Q: What is the target?

A: It is a HIT (histidine triad) family protein from Rossellomorea marisflavi, possibly a single domain of it.

Q: Here is the target sequence: MGNCPICTKHNGNEAPLYEGENWVVYLGDFHSQIPGYIYLEPKQHIENWKDFSTAELAEMGSMIKDVEVTLNRVIDLERLYTVTISEQVRHIHLHLIPRTTKEDRKGTLLIQAATQGSQLVSINAEQYEVLRDQIISAFNS

And the starting 64-residue minibinder: GEEEFQAKLNELMFKKMEMFKEVRKNPKDKELEKELHDFVILYKALVKEYAEKYGDDSYFFQPP

Co-folded model of the target and the binder:
Amino acid sequence: MGNCPICTKHNGNEAPLYEGENWVVYLGDFHSQIPGYIYLEPKQHIENWKDFSTAELAEMGSMIKDVEVTLNRVIDLERLYTVTISEQVRHIHLHLIPRTTKEDRKGTLLIQAATQGSQLVSINAEQYEVLRDQIISAFNS
Amino acid sequence: GEEEFQAKLNELMFKKMEMFKEVRKNPKDKELEKELHDFVILYKALVKEYAEKYGDDSYFFQPP
């Protein structure tokens, strides 16, 4: 809890893409992940699925839907993968990984490329800010 | 050992997050962006080494 990077981020001044009642949406970084890689994170520090309230779980489904709808307005989205591991950071969080129509890698190959690849086609810091603003605008349309 | 490697990876994970914040504050600073890029390459190489030694690739899945 005291060293949780998610709790630290939520208590800091980093603005999310979108803030729901119980969940917050953040954009992943540009140098270690593919563009449009999104985190969906509960506001409460919860480490086990059994500890979520019904309201938190219901909102989670709605938020995944909202991310898919939003991303479709910004990128040419074909599939949205959802992955939960939370091994090294125990605060449960979802990785929302986009597969665009131009992406040839599918399934676990895409997940590996999106997380492990040192050869990912990346965007620079200025392009990251443009993408971020586009997604925020799309959330609010 | 494994615990020492984990502690090193955890420290580097937090440092990467701080470096990313600084790059975002100064998005036109190409030298700072290059420093982050080089750090991420080093970090991912260590994560790969850890995974090969201990069968645990979960450090590839970190929050921003």

Where does it sit?

A: The binder's two helices lie against the target's N-terminal region, the loop around D29, F30 and H31, and the helix bearing Y128. Its C-terminal tail reaches target Y39, I85, Q88 and T115. Every structure and outcome here is a computed view of the interface, with no laboratory measurement behind it.

Q: The first mutant has L36K and Y59W. L36, in helix 2, packs against target F30 and H31, while Y59, in the tail, hydrogen-bonds to target Q88. What happens?

A: The pair is predicted to be beneficial and becomes the incumbent, the design that later edits build on. K36 forms a salt bridge with target D29, replacing the one from binder K16, and W59 rests on Q88 without the hydrogen bond. A cation plausibly suits this acidic spot, though neither edit is isolated.

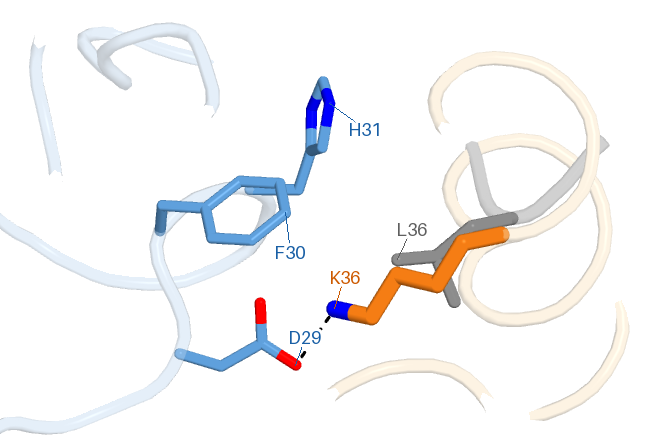
L36K beside target D29, F30 and H31, with the old side chain gray, the new one orange and target residues blue. The close-ups each come from a single predicted structure, whose polar contacts are dashed; a bond that most other predictions lack is treated as absent in the text.

Q: What about M13F with W59Y? M13, in helix 1, touches target P5 and V89, and W59 lies against Q88.

A: Binding is predicted to weaken sharply, with no reliable placement of the binder. Tyrosine 59 worked in the starting pose, so suspicion falls on a rigid ring replacing flexible M13.

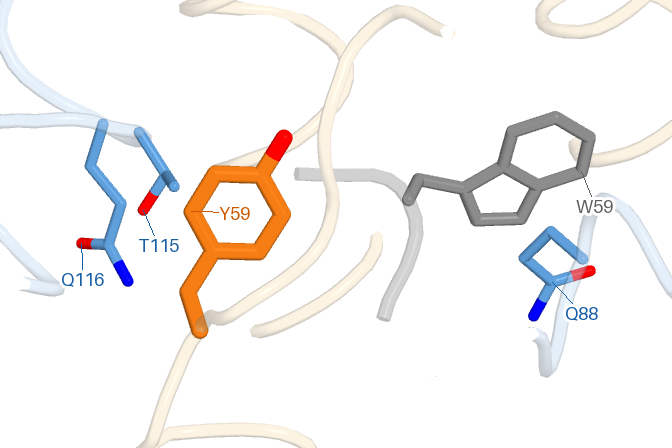
W59Y, overlaid on the earlier pose, with target Q88, T115 and Q116.

Q: Take D56T, Q62L and P64A, all in the tail. D56 hydrogen-bonds to target Q88, Q62's backbone bonds to Y39, and P64 contacts G28 and Y39.

A: These are predicted to be strongly deleterious, and the pose becomes uncertain. Several tail anchors change together, so blame cannot be assigned.

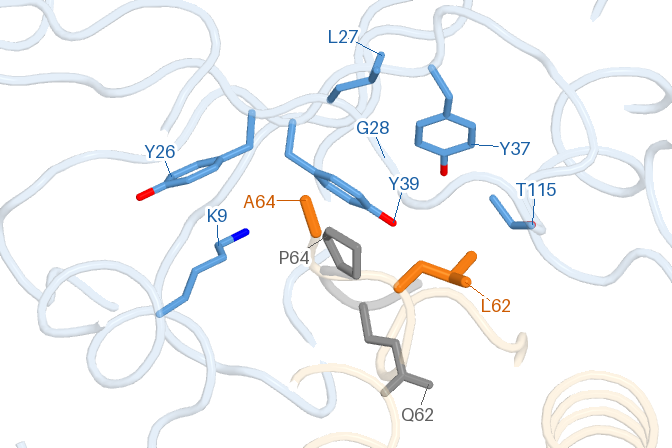
P64A and Q62L near target G28, Y37 and Y39.

Q: And F14W, F60Y and F61P? F14, in helix 1, meets target N3 and P5. F60 touches target T115 and Q116, and F61 nestles among V83, I85, H95, I111 and T115.

A: A large loss of binding is predicted, without a dependable pose. Proline at 61 removes both a ring and a backbone NH, making it a plausible culprit.

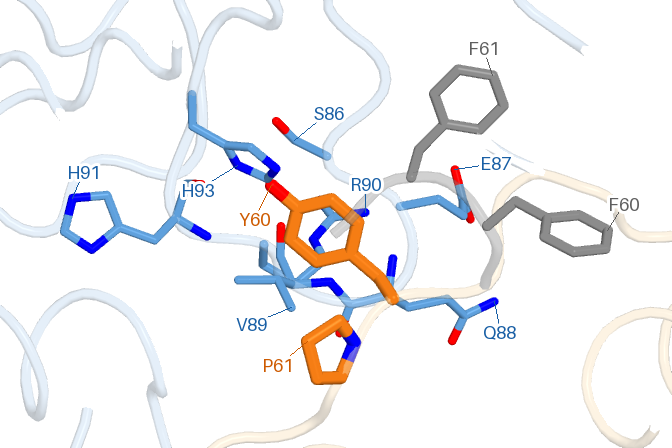
F60Y and F61P, overlaid on the earlier pose, near target E87, Q88 and V89.

Q: Suppose F14S, F61L and P64I replace the residues that meet target P5, I85 and Y39, respectively?

A: This too is predicted to be highly deleterious, leaving no trustworthy complex. Losing two aromatic rings probably costs too much packing.

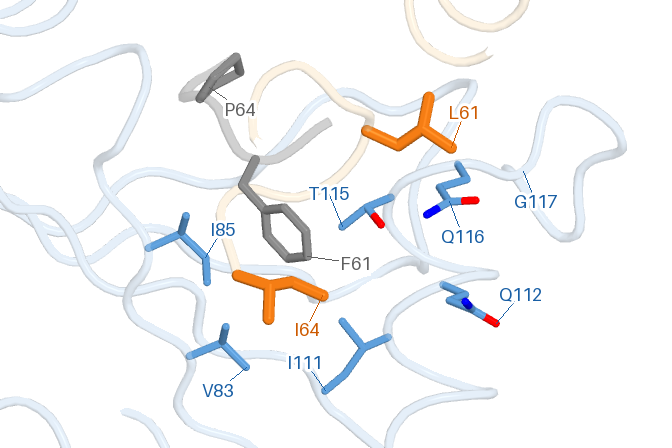
F61L and P64I, overlaid on the earlier pose, with target I85, I111 and T115.

Q: Next come E33D and P63G. E33, in helix 2, hydrogen-bonds to target H31 and the A125 backbone. P63, in the tail, sits against target I6, V89 and H93.

A: Together they are predicted to strengthen binding, and this mutant becomes the incumbent. D33 keeps both bonds with a shorter side chain, G63's backbone bonds to target H93, and binder K16 regains target D29. Glycine may let the tail settle closer, but the credit is shared.

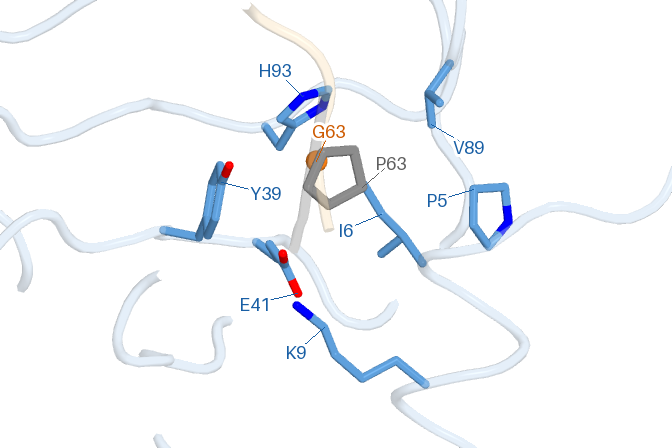
P63G with target I6, V89 and H93.

Q: How do F60K and P64L fare? F60 now rests on target Q116, and P64 on P5.

A: They are predicted to weaken binding greatly. K60 touches target T115 and Q116, and L64 still meets P5, but binder F61 loses a backbone bond to target H95. The tail may shift, although the contacts hardly explain so large a drop.

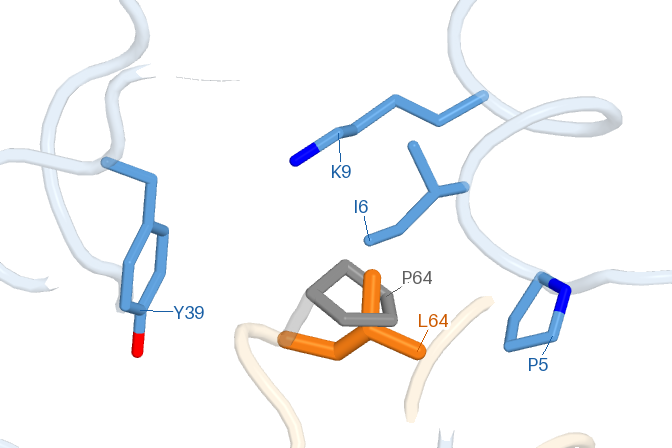
P64L near target P5, I6, K9 and Y39.

Q: Consider F14W, E31K and H37L. F14 contacts target N3 and P5. In helix 2, E31 has no consistent partner, while H37 touches target H31 and bonds to it through the backbone.

A: The mutant is predicted to be beneficial and takes over as incumbent. W14 spreads across target N3, C4, P5 and T8, L37 keeps the packing against H31, and K31 has no regular partner. The larger ring's coverage is a likely contributor. Its earlier appearance with F60Y and F61P shows how companions can obscure an edit.

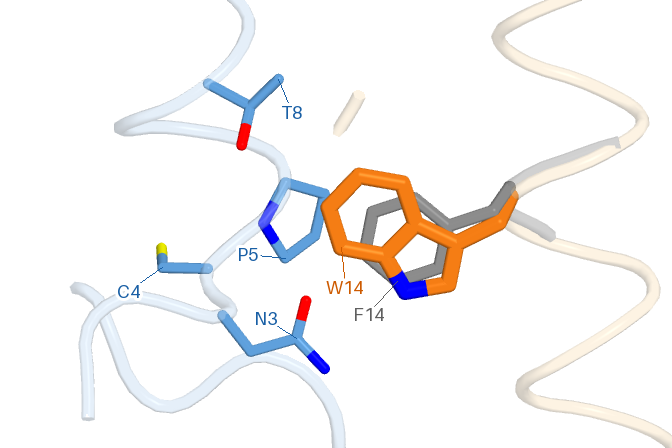
F14W against target N3, C4, P5 and T8.

Q: What of D33S, K36R and I41F, all in helix 2? D33 bonds to target H31 and A125. K36 pairs with target D29, bonds to the F30 backbone and touches H31. I41 makes no lasting contact.

A: The set is predicted to be deleterious. S33 loses its hold, R36 retains only the salt bridge, and F41 merely grazes target S118 and Q119. Charge alone seems insufficient to grip this loop.

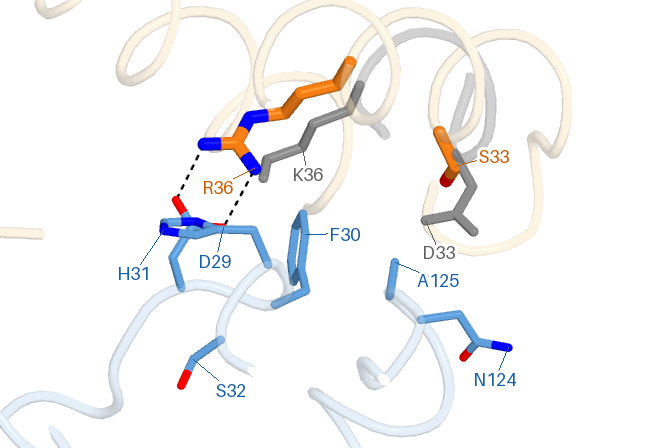
K36R and D33S with target D29, F30, H31 and A125.

Q: And V40K with G63Y? V40, in helix 2, lies against target H31 and S32, and G63 has its backbone bond to H93.

A: Predicted binding falls steeply. Y63 reaches widely, hydrogen-bonding to target K9 and E41, but the H93 backbone bond disappears. K40 touches target H31 and L120, while binder K36 and K44 lose bonds to that loop. The added bulk may displace better interactions.

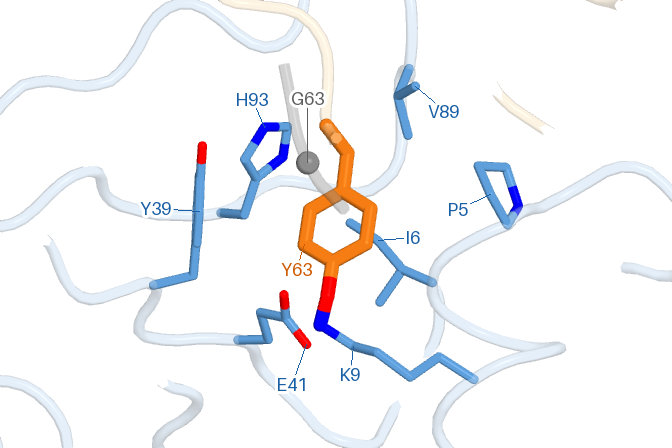
G63Y among target K9, Y39, E41 and H93.

Q: Another mutant combines P27L and Q62G. P27, between the helices, touches target A125 and E129, and Q62's backbone bonds to Y39.

A: It is predicted to be severely deleterious, with no settled pose. Both edits could loosen backbone shapes that position the contacts.

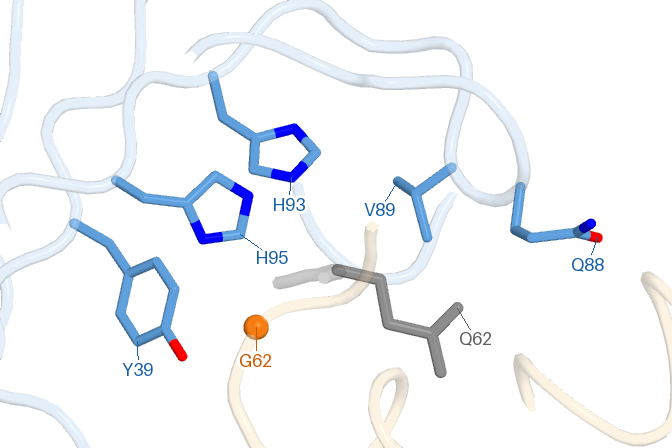
Q62G near target Y39, Q88 and H93.

Q: What about K28S and D33Y? K28, in the same connecting loop, contacts target E126, and D33 links H31 and A125.

A: The pair is predicted to weaken binding substantially. S28 only brushes E126. Y33 trades the aspartate's bonds for others to target S122 and I123, and binder K16, F20 and R24 lose contacts. The ring may push the helices out of position.

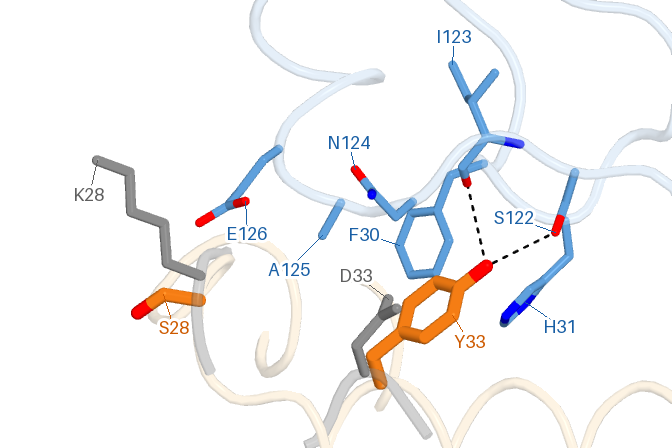
D33Y and K28S with target H31, S122, I123 and E126.

Q: Now F20L, D57G and F61W. F20, in helix 1, packs against target E14, D29, F30 and Y128. D57 skims target Q116, and F61 meets I85, I111 and T115.

A: The prediction is strongly deleterious, and no convincing pose emerges. Leucine may underfill one site or tryptophan crowd the other, while glycine could slacken the tail.

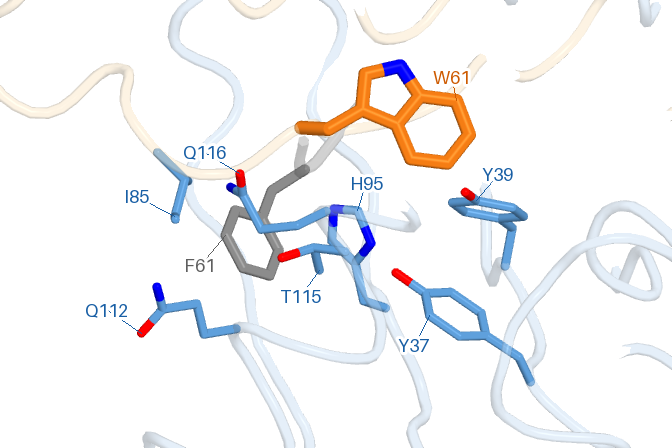
F61W near target I85, H95 and T115.

Q: How about K36Y, S58T and F61S? K36 pairs with target D29, S58 touches E87 and bonds to Q88, and F61 occupies the patch around I85.

A: Weaker binding is predicted. T58 preserves serine's contacts, but Y36 offers D29 only a hydrogen bond in place of the salt bridge. S61 bonds to target H95 through its backbone and gives up the hydrophobic packing. Either loss could account for the result.

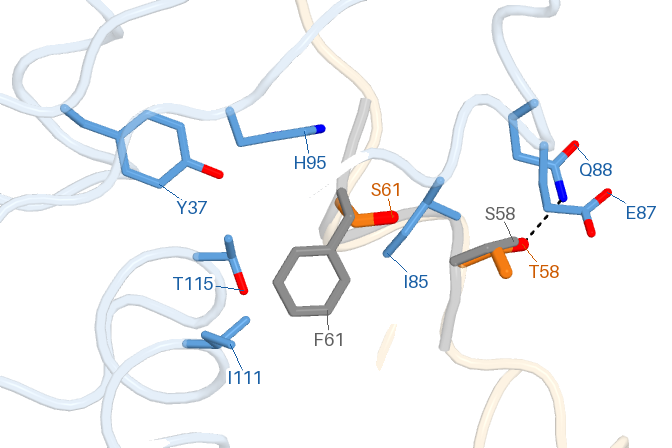
F61S and S58T with target I85, E87, Q88 and H95.

Q: Take F20H, F61Y and P64F. F20 sits by target F30 and Y128, F61 by I85 and I111, and P64 by P5 and K9.

A: This mutant is predicted to be neutral, so the incumbent stays. H20 keeps most of its packing and hydrogen-bonds to target E14 and D29. Y61 retains its patch and bonds to target Q116, while F64 touches P5 and makes a backbone bond to Y39. Similarly sized rings appear acceptable at 20 and 61.

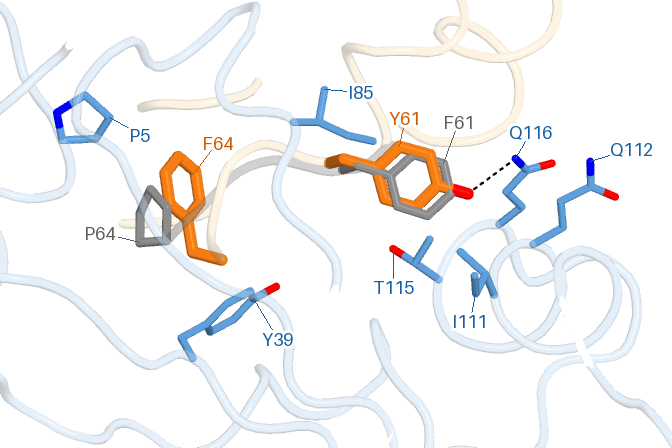
F61Y and P64F with target P5, Y39, I85 and Q116.

Q: And M17Y with Q62I? M17, in helix 1, rests on target P5, and Q62 holds Y39 through its backbone.

A: They are predicted to be very deleterious, with the binder's position unresolved. Tyrosine may crowd P5, or branched isoleucine may distort the tail.

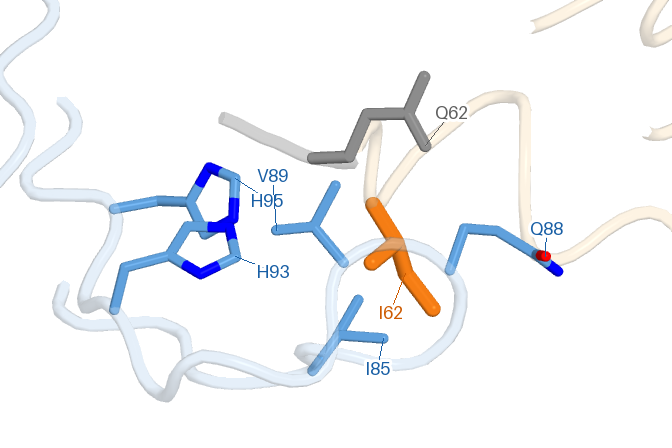
Q62I, overlaid on the earlier pose, near target Q88, V89 and H93.

Q: What follows from Q6N and R24Q, both in helix 1? Q6 scarcely reaches target Q88. R24 packs against target F30 and Y128 and pairs with E129, although R132 is close.

A: Binding is predicted to weaken drastically, and no clear pose remains. Since Q6 does so little at the interface, losing arginine is the likelier cause.

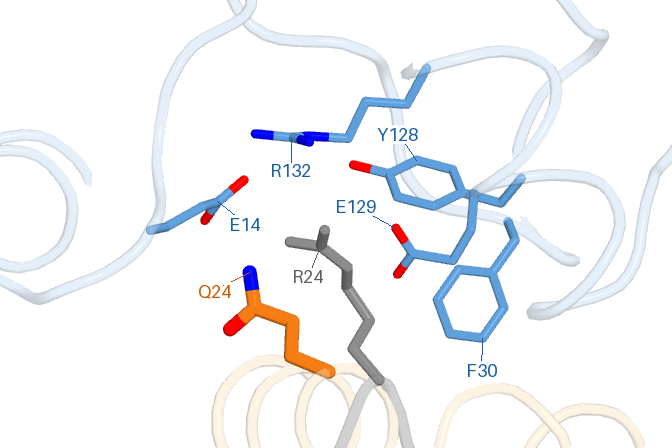
R24Q, overlaid on the earlier pose, with target F30, Y128, E129 and R132.

Q: What if R24Q, at that E129 salt bridge, accompanies M13Q, where methionine touches target P5 and V89?

A: Again the predicted effect is strongly deleterious. Both glutamines make only glancing contact, and the salt bridge is gone. This supports a need for arginine's reach and charge, though R24Q never appears alone.

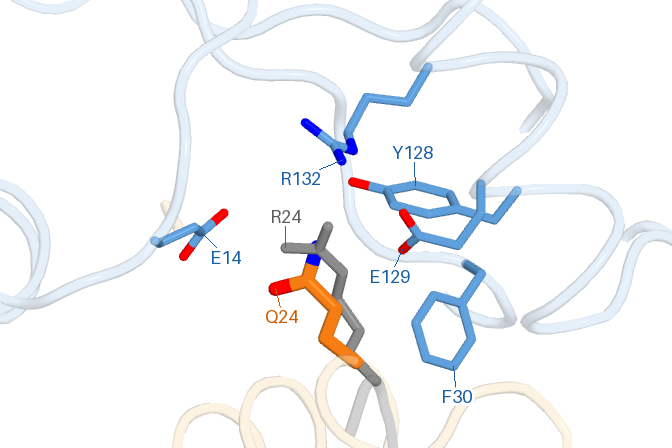
R24Q with target E14, F30, Y128 and E129.

Q: And W59H with Q62V? W59 lies on target Q88, and Q62's backbone bonds to Y39.

A: The pair is predicted to weaken binding severely, without a credible pose. Every Q62 replacement shares that fate, always alongside other edits. A backbone contact does not explain this, but glutamine may help shape the tail.

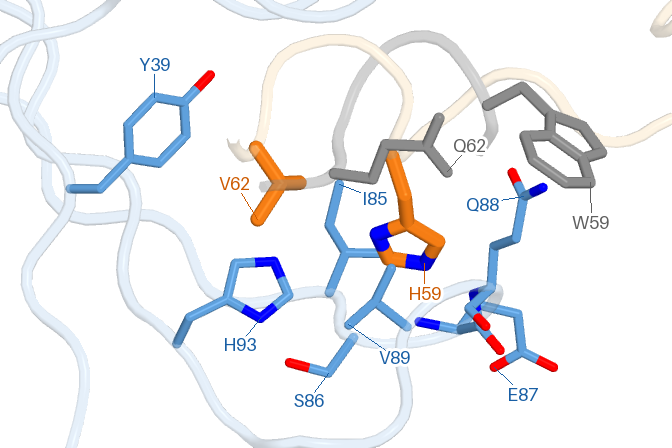
Q62V and W59H near target Y39, Q88 and V89.

Q: Which design is best overall?

A: The incumbent carrying F14W, E31K, E33D, L36K, H37L, Y59W and P63G, which has a confidently modelled interface and is predicted to bind far better than the start: GEEEFQAKLNELMWKKMEMFKEVRKNPKDKKLDKEKLDFVILYKALVKEYAEKYGDDSWFFQGP

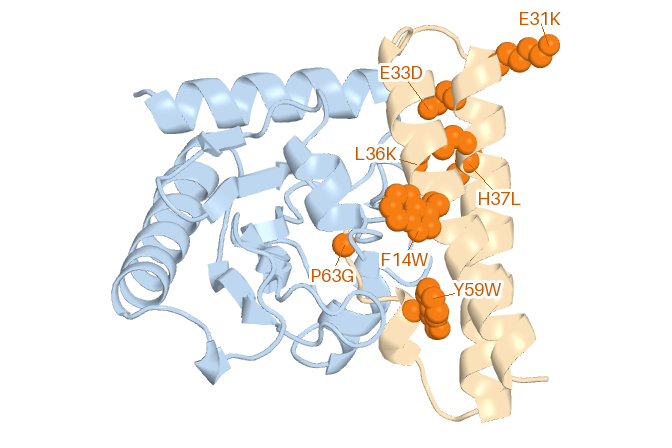
The final complex, with the target pale blue, the binder pale orange and side chains changed from the start as orange spheres.

Q: What does this target want from a binder?

A: Along helix 1, the predictions favor methionines at 13 and 17 and a broad ring at 14 around target P5, a modest ring at 20 against F30 and Y128, and arginine at 24 for E129. In helix 2, they favor aspartate at 33, linking target H31 and A125, and lysine at 36, gripping the D29 loop.

In the tail, they favor D56, S58 and W59 around target Q88, phenylalanine at 60, phenylalanine or tyrosine at 61 against I85 and I111, glutamine at 62, and glycine at 63 beside H93. They disfavor bulk at 33 and 63, losing the ring at 61, and replacing R24 or Q62. Because all edits come in groups, these preferences are inferences.